Nanobody substitutions at the surface of nuclear transport factor 2A

A tyrosine on a strand of nuclear transport factor 2A, from land plants, marks this binding site. Around it lie the face of a helix carrying a glutamate and a histidine, a neighboring asparagine, and several loop residues. No binder described here has been made or assayed, and all structures and binding effects are predictions.

Target sequence: MDPDAVAKAFVEHYYSTFDANRPGLVSLYQEGSMLTFEGQKIQGSQNIVAKLTGLPFQQCKHNITTVDCQPSGPAGGMLVFVSGNLQLAGEQHALKFSQMFHLISNQGNYYVFNDIFRLNYA

Starting nanobody sequence: QLQLVESGGGLVQAGGSMRLSCAASGSSPNGARGWHRQAPGKQRELVAAISSKSTSYDDSVKGRFTISRDNTKNTVYLQMNSLKVEDTAVYYCSRLFTSSGKEGGYWGQGTQVTVSS

This is the structural model for those sequences.
């Protein structure tokens, strides 16, 4: 299986779900999962999705520029690094961002164990 | 909850063809889907995946298997051509991206494909 194809499919799924229905992201995380959002550490699937749904905007569009992927050891895990633009409804200029996911494989299914999100200032 | 039901398996001679179906009910069918197989005494392996924009295949089936989707029927298909005895397995479909503690540990019964020489 081509890891780049899996990573691109994941990125498509993640951001389409984020932009359409953030509560649906809960199925991608586990109790042990961690999000770092602009330096704030949040652990657990419910807490992570509560953070994302509580952000001070409702409608947004992620436009993905780059996706990089590497295997993360012998157990079928995957590091995914994303860069792109986040367009908030009502804002003229998009925000540049980067995001890293560590996907854990369990018998061919993938879920997010680590998640780091950063706005890119300069 | 999302339920995925596999069908279309059976007995086929080597060199033959077969089409498997994965019908979805419940939640949205928009996520990436995968076909997995488990041969006797072996671990389950992902053999084909489909997203809204692309498909991907294991090297052992590339060129012989085609994954496709019909969103109007909430169904994902696996077209298997030039079948080999080595393709004998129980075939399962699943969501590709899901935490194992909720749905990923439930595989259902699958559909048996048996390829005779």
């Amino acid at each position: 299986m081509d890891p780049d194809a899996v990573a691109k499919a994941f990125v498509e799924h993640y951001y389409s779900t984020f932009d359409a229905n953030r509560p649906g992201l809960v199925s991608l995380y586990q109790e042990g999962s961690m999000l770092t959002f602009e330096g704030q550490k949040i652990q657990g699937s419910q807490n992570i999705v509560a953070k994302l749904t509580g952000l001070p905007f409702q409608q947004c569009k992620h436009n993905i520029t780059t996706v990089d992927c590497q295997p993360s050891g012998p157990a079928g895990g995957m590091l995914v690094f994303v860069s792109g633009n986040l367009q908030l409804a009502g804002e003229q200029h998009a925000l540049k961002f980067s995001q890293m996911f560590h996907l854990i494989s369990n018998q061919g299914n993938y879920y997010v164990f680590n998640d780091i999100f950063r706005l890119n200032y300069a | 909850q999302l339920q995925l039901v596999e069908s279309g398996g059976g007995l086929v001679q080597a060199g033959g063809s077969m089409r498997l179906s994965c019908a979805a009910s419940g939640s949205s069918p928009n996520g990436a889907r995968g076909w997995h197989r488990q041969a006797p005494g072996k671990q389950r392996e992902l053999v084909a995946a489909i997203s809204s924009k692309s498909t991907s295949y294991d090297d052992s089936v590339k060129g012989r298997f085609t994954i496709s989707r019909d969103n109007t029927k909430n169904t994902v298909y696996l077209q298997m051509n030039s079948l080999k005895v080595e393709d004998t397995a129980v075939y399962y479909c699943s969501r590709l991206f899901t935490s194992s503690g909720k749905e990923g540990g439930y595989w259902g019964q699958g559909t048996q494909v048996t390829v005779s020489s």

Numbering runs sequentially along each chain and follows no antibody scheme. In the starting model, the binder's CDR3 loop runs along target Asn109, Tyr110 and Tyr111 and reaches target Ser27 and Gln30. CDR2 faces target Ala9 and Glu12 on the helix, while the framework meets target Met1, Gln107, Gly108 and Asn109. Each design is made from and compared with the baseline, the best design so far, which at first is the starting nanobody.

Design 1. Ser52His, in CDR2, leaves the calculated standing about the same. Binder Ser52 hydrogen bonds to target Glu12, whereas the histidine only grazes it, and the backbone hydrogen bond from binder Arg95 to target Asn109 also disappears. Neither bond seems essential in this setting. The baseline is unchanged.

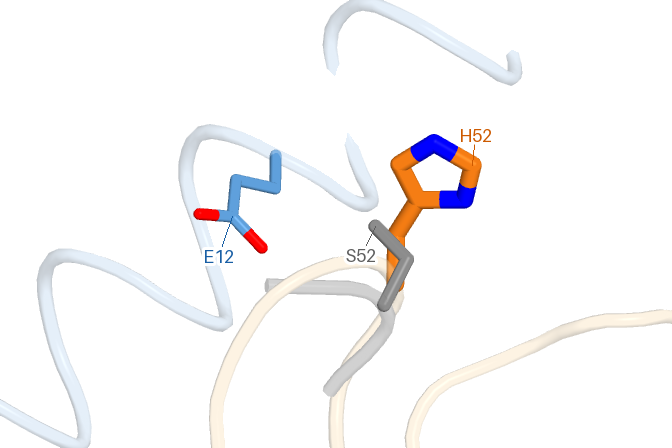
Ser52His beside target Glu12, with the old side chain in gray, the new one in orange and the target in blue. The close-ups each come from a single predicted structure, whose polar contacts are dashed; the description keeps to bonds found in a majority of the models.

Design 2. Phe97Arg, in CDR3, is strongly disfavored by the calculation. The phenylalanine ring nestles against target Val6, Ala9, Phe10, His13 and Tyr110, bridging helix and strand. With arginine, the complex cannot be modelled reliably. A flexible, charged side chain is probably a poor match for this largely nonpolar patch, and Phe97 stays.

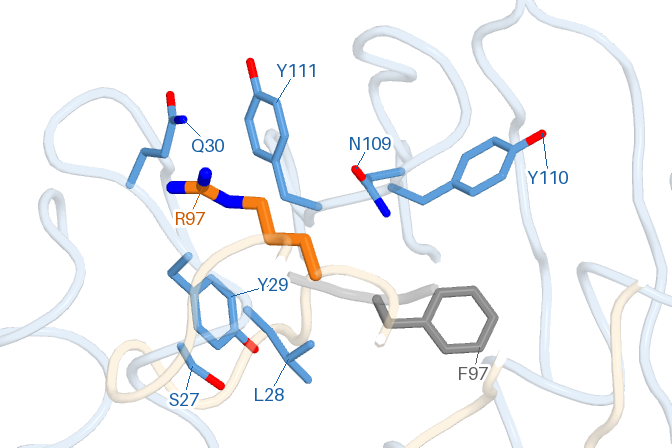
Phe97Arg laid onto the baseline pose, near target Ser27 to Gln30 and Asn109 to Tyr111.

Design 3. For Ser99Leu, also in CDR3, the calculation strongly favors the baseline. Binder Ser99 pairs its backbone with that of target Ser27, also hydrogen bonds to that backbone through its hydroxyl, and rests against target Gln30 and Tyr111. The leucine design has no trustworthy placement. So close an approach between main chains may leave too little room for leucine.

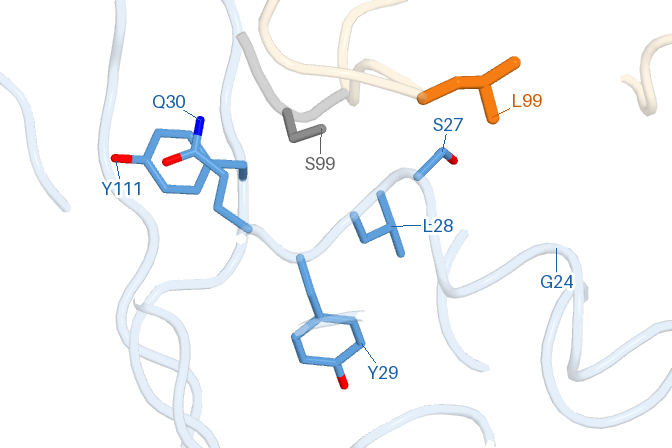
Ser99Leu superimposed on the baseline pose, with target Ser27, Gln30 and Tyr111 among the residues shown.

Design 4. Ser100Glu, the next CDR3 position, is neither favored nor disfavored. The serine's hydrogen bond to target Gln30 goes, and the glutamate finds no lasting partner. Binder Ser52 also loses its bond to target Glu12. These polar contacts appear to add little, perhaps because water can replace them. The baseline keeps Ser100.

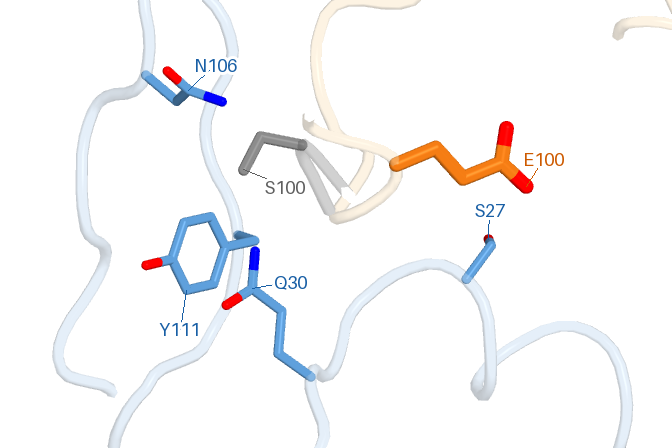
Ser100Glu with target Ser27, Gln30, Asn106 and Tyr111.

Design 5. Ala32Trp, in CDR1, is heavily disfavored and is dropped. The alanine only brushes target Ala9 and His13, and with tryptophan no dependable binding geometry emerges. A light contact need not mean there is space to fill: the indole is probably too large to fit against the helix.

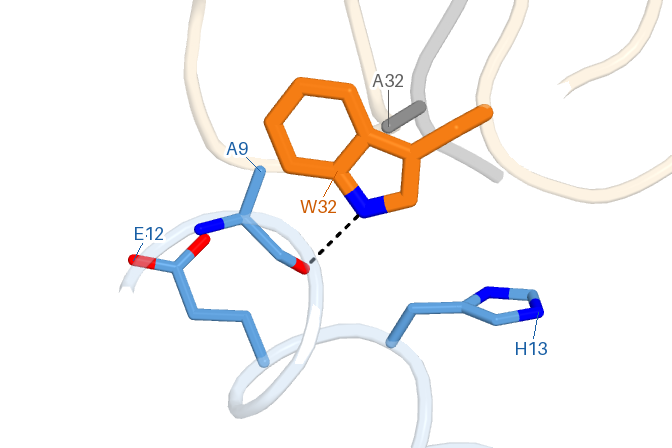
Ala32Trp next to target Ala9, Glu12 and His13.

Design 6. With Ser51His in CDR2, the calculation shows no clear preference. Binder Ser51 lies against target Ala9 and hydrogen bonds to target Glu12. Histidine, which can also donate a hydrogen bond, keeps both interactions and adds packing against that glutamate. The extra contact brings no predicted gain, so serine remains.

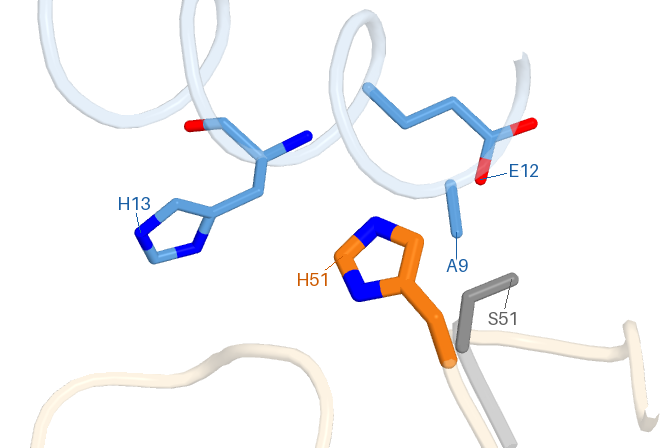
Ser51His facing target Ala9, Glu12 and His13.

Design 7. Ser51Arg is disfavored by a wide margin. Arginine could in principle replace the serine's hydrogen bond to target Glu12 with a salt bridge, but the model finds no convincing arrangement. Since histidine is tolerated here, the likely difficulty is arginine's greater length or its full charge close to target Ala9. The baseline stands.

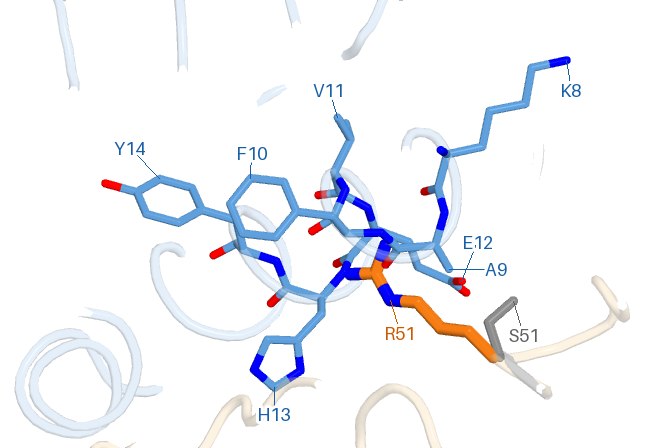
Ser51Arg laid onto the baseline pose, alongside target Lys8 through Tyr14.

Design 8. Gly104Gln, late in CDR3, comes out level with the baseline and is not kept. The glycine makes only glancing contact with target Asn109, and the glutamine has no persistent contact. The added side chain presumably points into solvent, where it matters little.

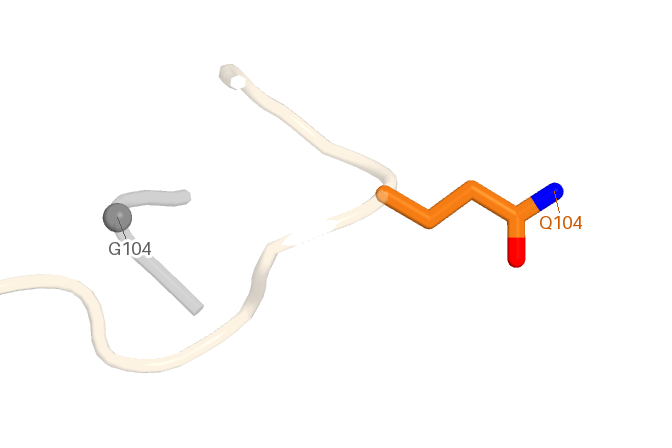
Gly104Gln, with the old binder laid onto the new pose and no target residue near enough to draw.

Design 9. Tyr57Ser, in CDR2, is favored by the calculation and becomes the baseline. Both side chains merely skim target Met1, so the local contacts do not explain the gain. Elsewhere, binder Ala32 gains a backbone hydrogen bond to target His13, and binder Ser51 settles against target Glu12. Binder Ser52 loses its bond to that glutamate, and binder Lys53 comes near the like charge of target Lys61. Removing the ring may let the binder sit a little differently on the helix.

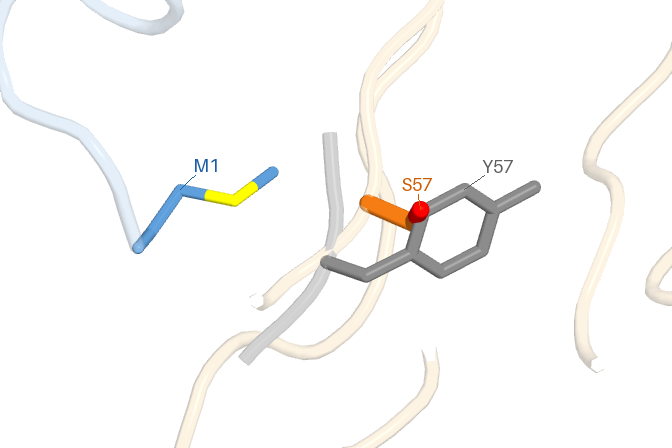
Tyr57Ser near target Met1.

Design 10. Ala32Leu, made with Tyr57Ser in place, is strongly disfavored. Binder Ala32 now sits against target His13 and hydrogen bonds to it through the backbone, while the leucine design cannot be positioned with any certainty. Together with the tryptophan result, this suggests a tight limit on how far this side chain can project. Alanine stays.

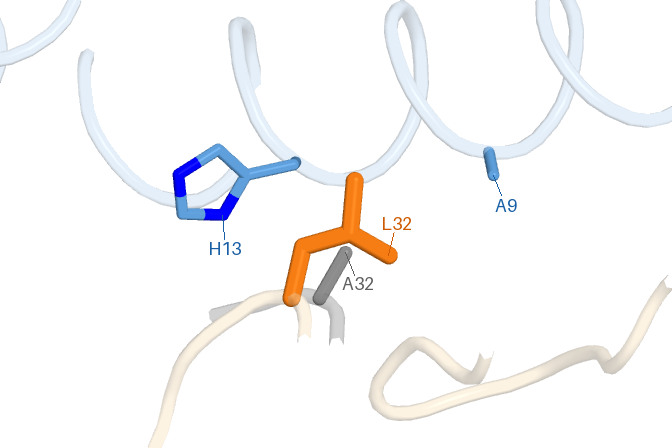
Ala32Leu beside target Ala9 and His13.

Design 11. The calculation weighs Phe97Ala against the baseline and strongly disfavors it. A methyl group cannot span target Val6, Ala9, Phe10, His13 and Tyr110 as the ring does, and no reliable complex results. With arginine also faring badly, the patch appears to need both bulk and nonpolar character. Phe97 is retained.

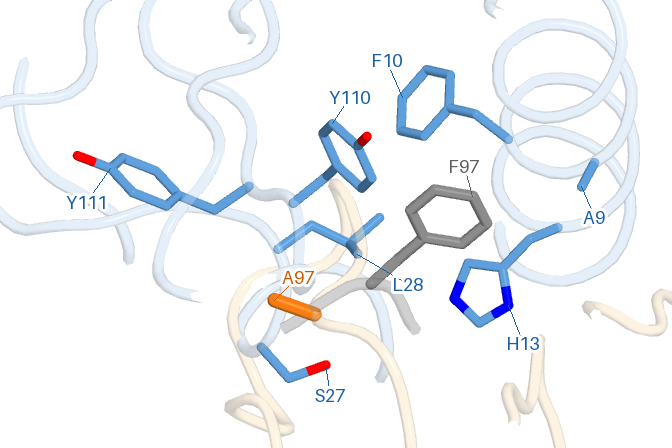
Phe97Ala placed on the baseline pose, among target residues including Ala9, Phe10, His13 and Tyr110.

Design 12. Ser54Gly, in CDR2, is disfavored and is not carried forward. In this baseline the serine hydrogen bonds to target Glu12, whereas glycine holds no stable contact. The bond from binder Ala32 to target His13 also goes, as does the approach of binder Lys53 to target Lys61. The lost hydrogen bonds, a more flexible loop, or both could account for the decline.

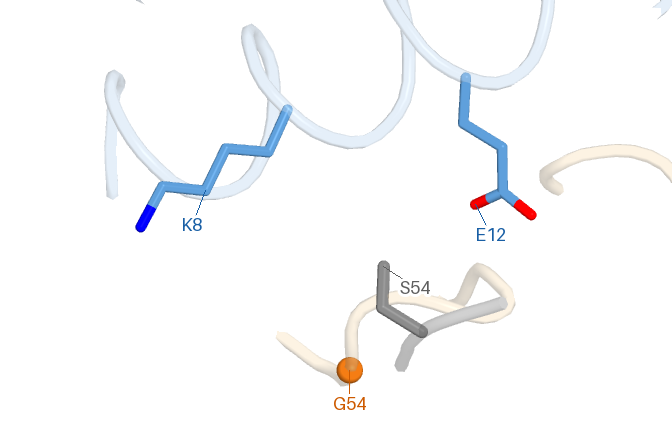
Ser54Gly with target Lys8 and Glu12.

Design 13. Ser94Ala, at the base of CDR3, makes little difference to the calculation. Removing the hydroxyl reduces a hydrogen bond with target Asn109 to a faint touch. Binder Ala32 loses its bond to target His13 and binder Ser51 its packing against target Glu12, while binder Lys53 moves away from target Lys61. The losses may be minor or offset by reduced repulsion. Ser94 remains.

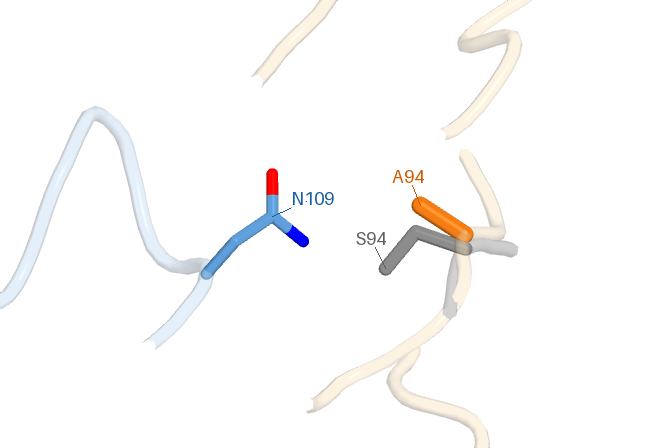
Ser94Ala next to target Asn109.

Design 14. Ser99Ile is sharply disfavored by the calculation, and the baseline holds. Binder Ser99 here hydrogen bonds to the backbones of target Ser27 and Tyr29 and is enclosed by target Leu28, Tyr29, Gln30 and Tyr111. The isoleucine design yields no credible pose. As with leucine, a branched hydrocarbon probably crowds the target's main chain.

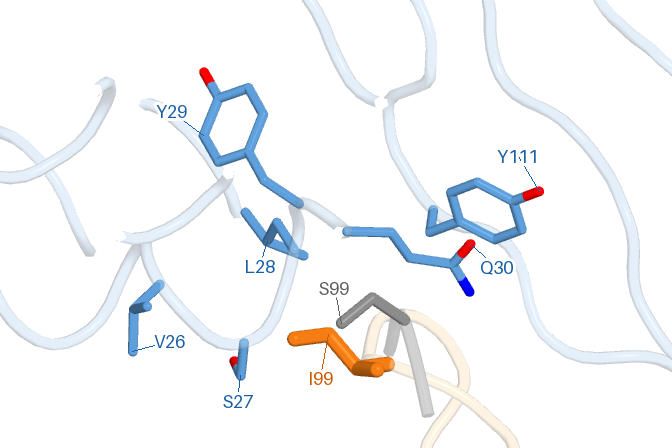
Ser99Ile amid target Val26 to Gln30 and Tyr111.

Design 15. Ala32Pro is favored, and it joins Tyr57Ser in the baseline. Proline keeps the packing against target His13 without alanine's backbone hydrogen bond. Its compact ring may fit where leucine and tryptophan do not, while stiffening CDR1. Binder Lys53 also draws away from target Lys61. Target Glu12 loses its packing with binder Ser51 and its hydrogen bond with binder Ser54, so that bond alone may not explain the Ser54Gly result.

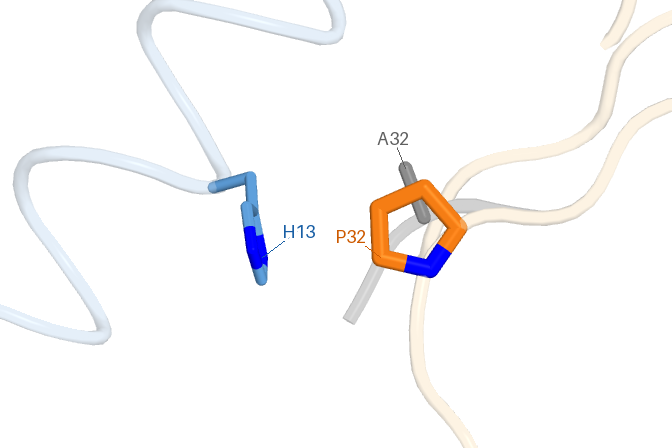
Ala32Pro against target His13.

Design 16. Lys53Gly, in CDR2, is about neutral in the calculation. The lysine lies along target Glu12 and bonds to it through the backbone, while glycine scarcely reaches it. Binder Ser51 loses its bond to the same glutamate, and binder Leu46 gains contact with target Gly108. The exact arrangement around target Glu12 seems adaptable. The baseline keeps Lys53.

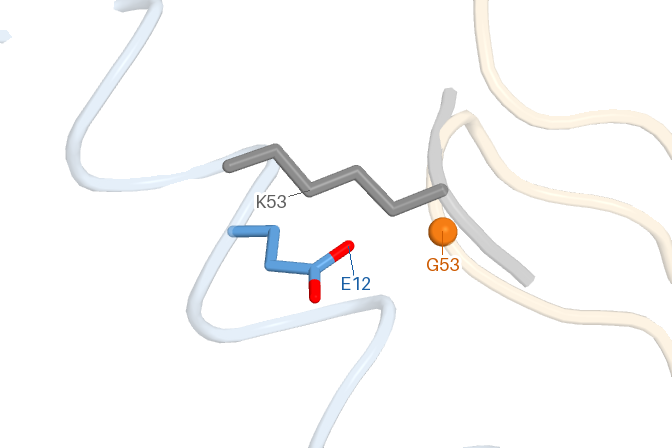
Lys53Gly beside target Glu12.

Design 17. Lys102Tyr, in CDR3, is no more or less favored than the baseline. The lysine has only marginal contact with target Glu31, whereas the tyrosine leans on target Val26 and Ser27. The contacts do not show why this added packing brings no predicted benefit. The substitution is set aside.

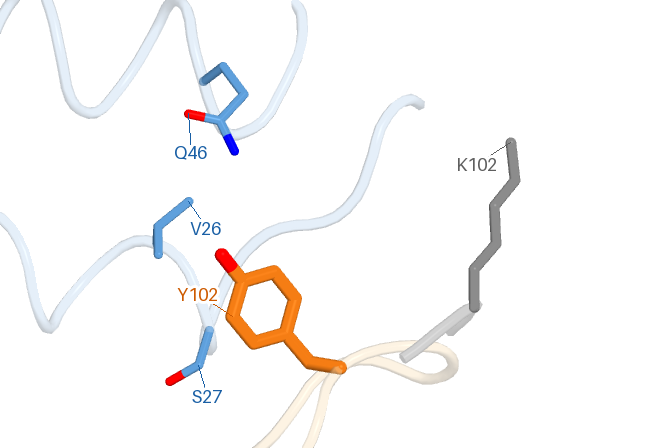
Lys102Tyr near target Val26, Ser27 and Gln46, with the old binder laid onto the new pose.

Design 18. Ser99Gly is favored by the calculation and is carried forward. Glycine keeps the backbone pairing with target Ser27 but gives up the serine's other hydrogen bonds and its packing against target Tyr29, Gln30 and Tyr111. In the framework, binder His36 shifts its hydrogen bond from the backbone of target Gly108 to that of Gln107 and meets target Asn109, while binder Leu46 gains contact with target Gly108. Binder Ser94 and Leu96 lose their bonds to target Asn109 and Tyr110, respectively. Given the leucine and isoleucine results, minimal bulk probably matters more here than side-chain contacts.

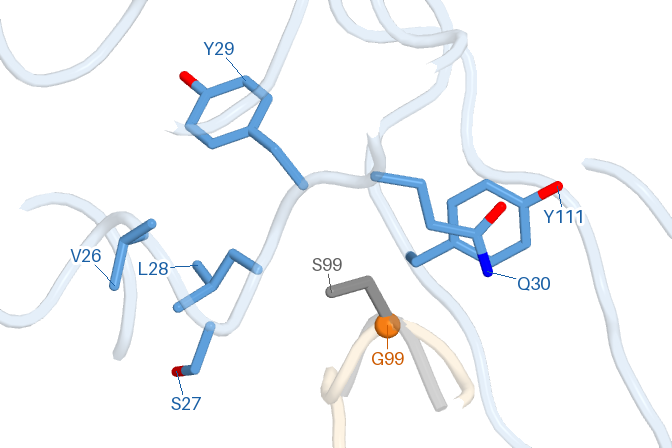
Ser99Gly with target Val26 to Gln30 and Tyr111.

The best design in the series is Ala32Pro+Tyr57Ser+Ser99Gly. The calculation strongly favors it over the starting nanobody and predicts its interface with confidence.

Final nanobody sequence: QLQLVESGGGLVQAGGSMRLSCAASGSSPNGPRGWHRQAPGKQRELVAAISSKSTSSDDSVKGRFTISRDNTKNTVYLQMNSLKVEDTAVYYCSRLFTGSGKEGGYWGQGTQVTVSS

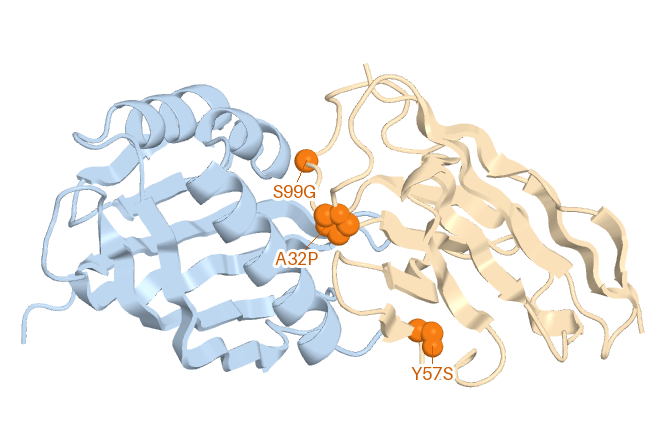
The whole final complex, with the target in pale blue, the binder in pale orange and the positions of Ala32Pro+Tyr57Ser+Ser99Gly as orange spheres.

Against this target, the predictions favor a large nonpolar side chain at binder position 97, where phenylalanine spans the helix face and target Tyr110. Beside it, binder Thr98 and Gly99 pair their backbones with target Tyr110 and Ser27. Framework residues His36, Arg44, Leu46 and Trp107 cover target Gln107 to Asn109, and binder Asp58 meets target Met1, although no substitution tests their importance.

Where the binder approaches closely, the predictions prefer compact residues: glycine at 99 and proline at 32, facing target His13. They also prefer serine to tyrosine at 57. Near target Glu12, they accept serine or histidine at binder positions 51 and 52 and favor serine over glycine at 54. Binder positions 53, 94, 100, 102 and 104 each tolerate the substitution tried, without gain. The predicted liabilities are alanine or arginine at 97, arginine at 51, and bulky side chains at 32 or 99.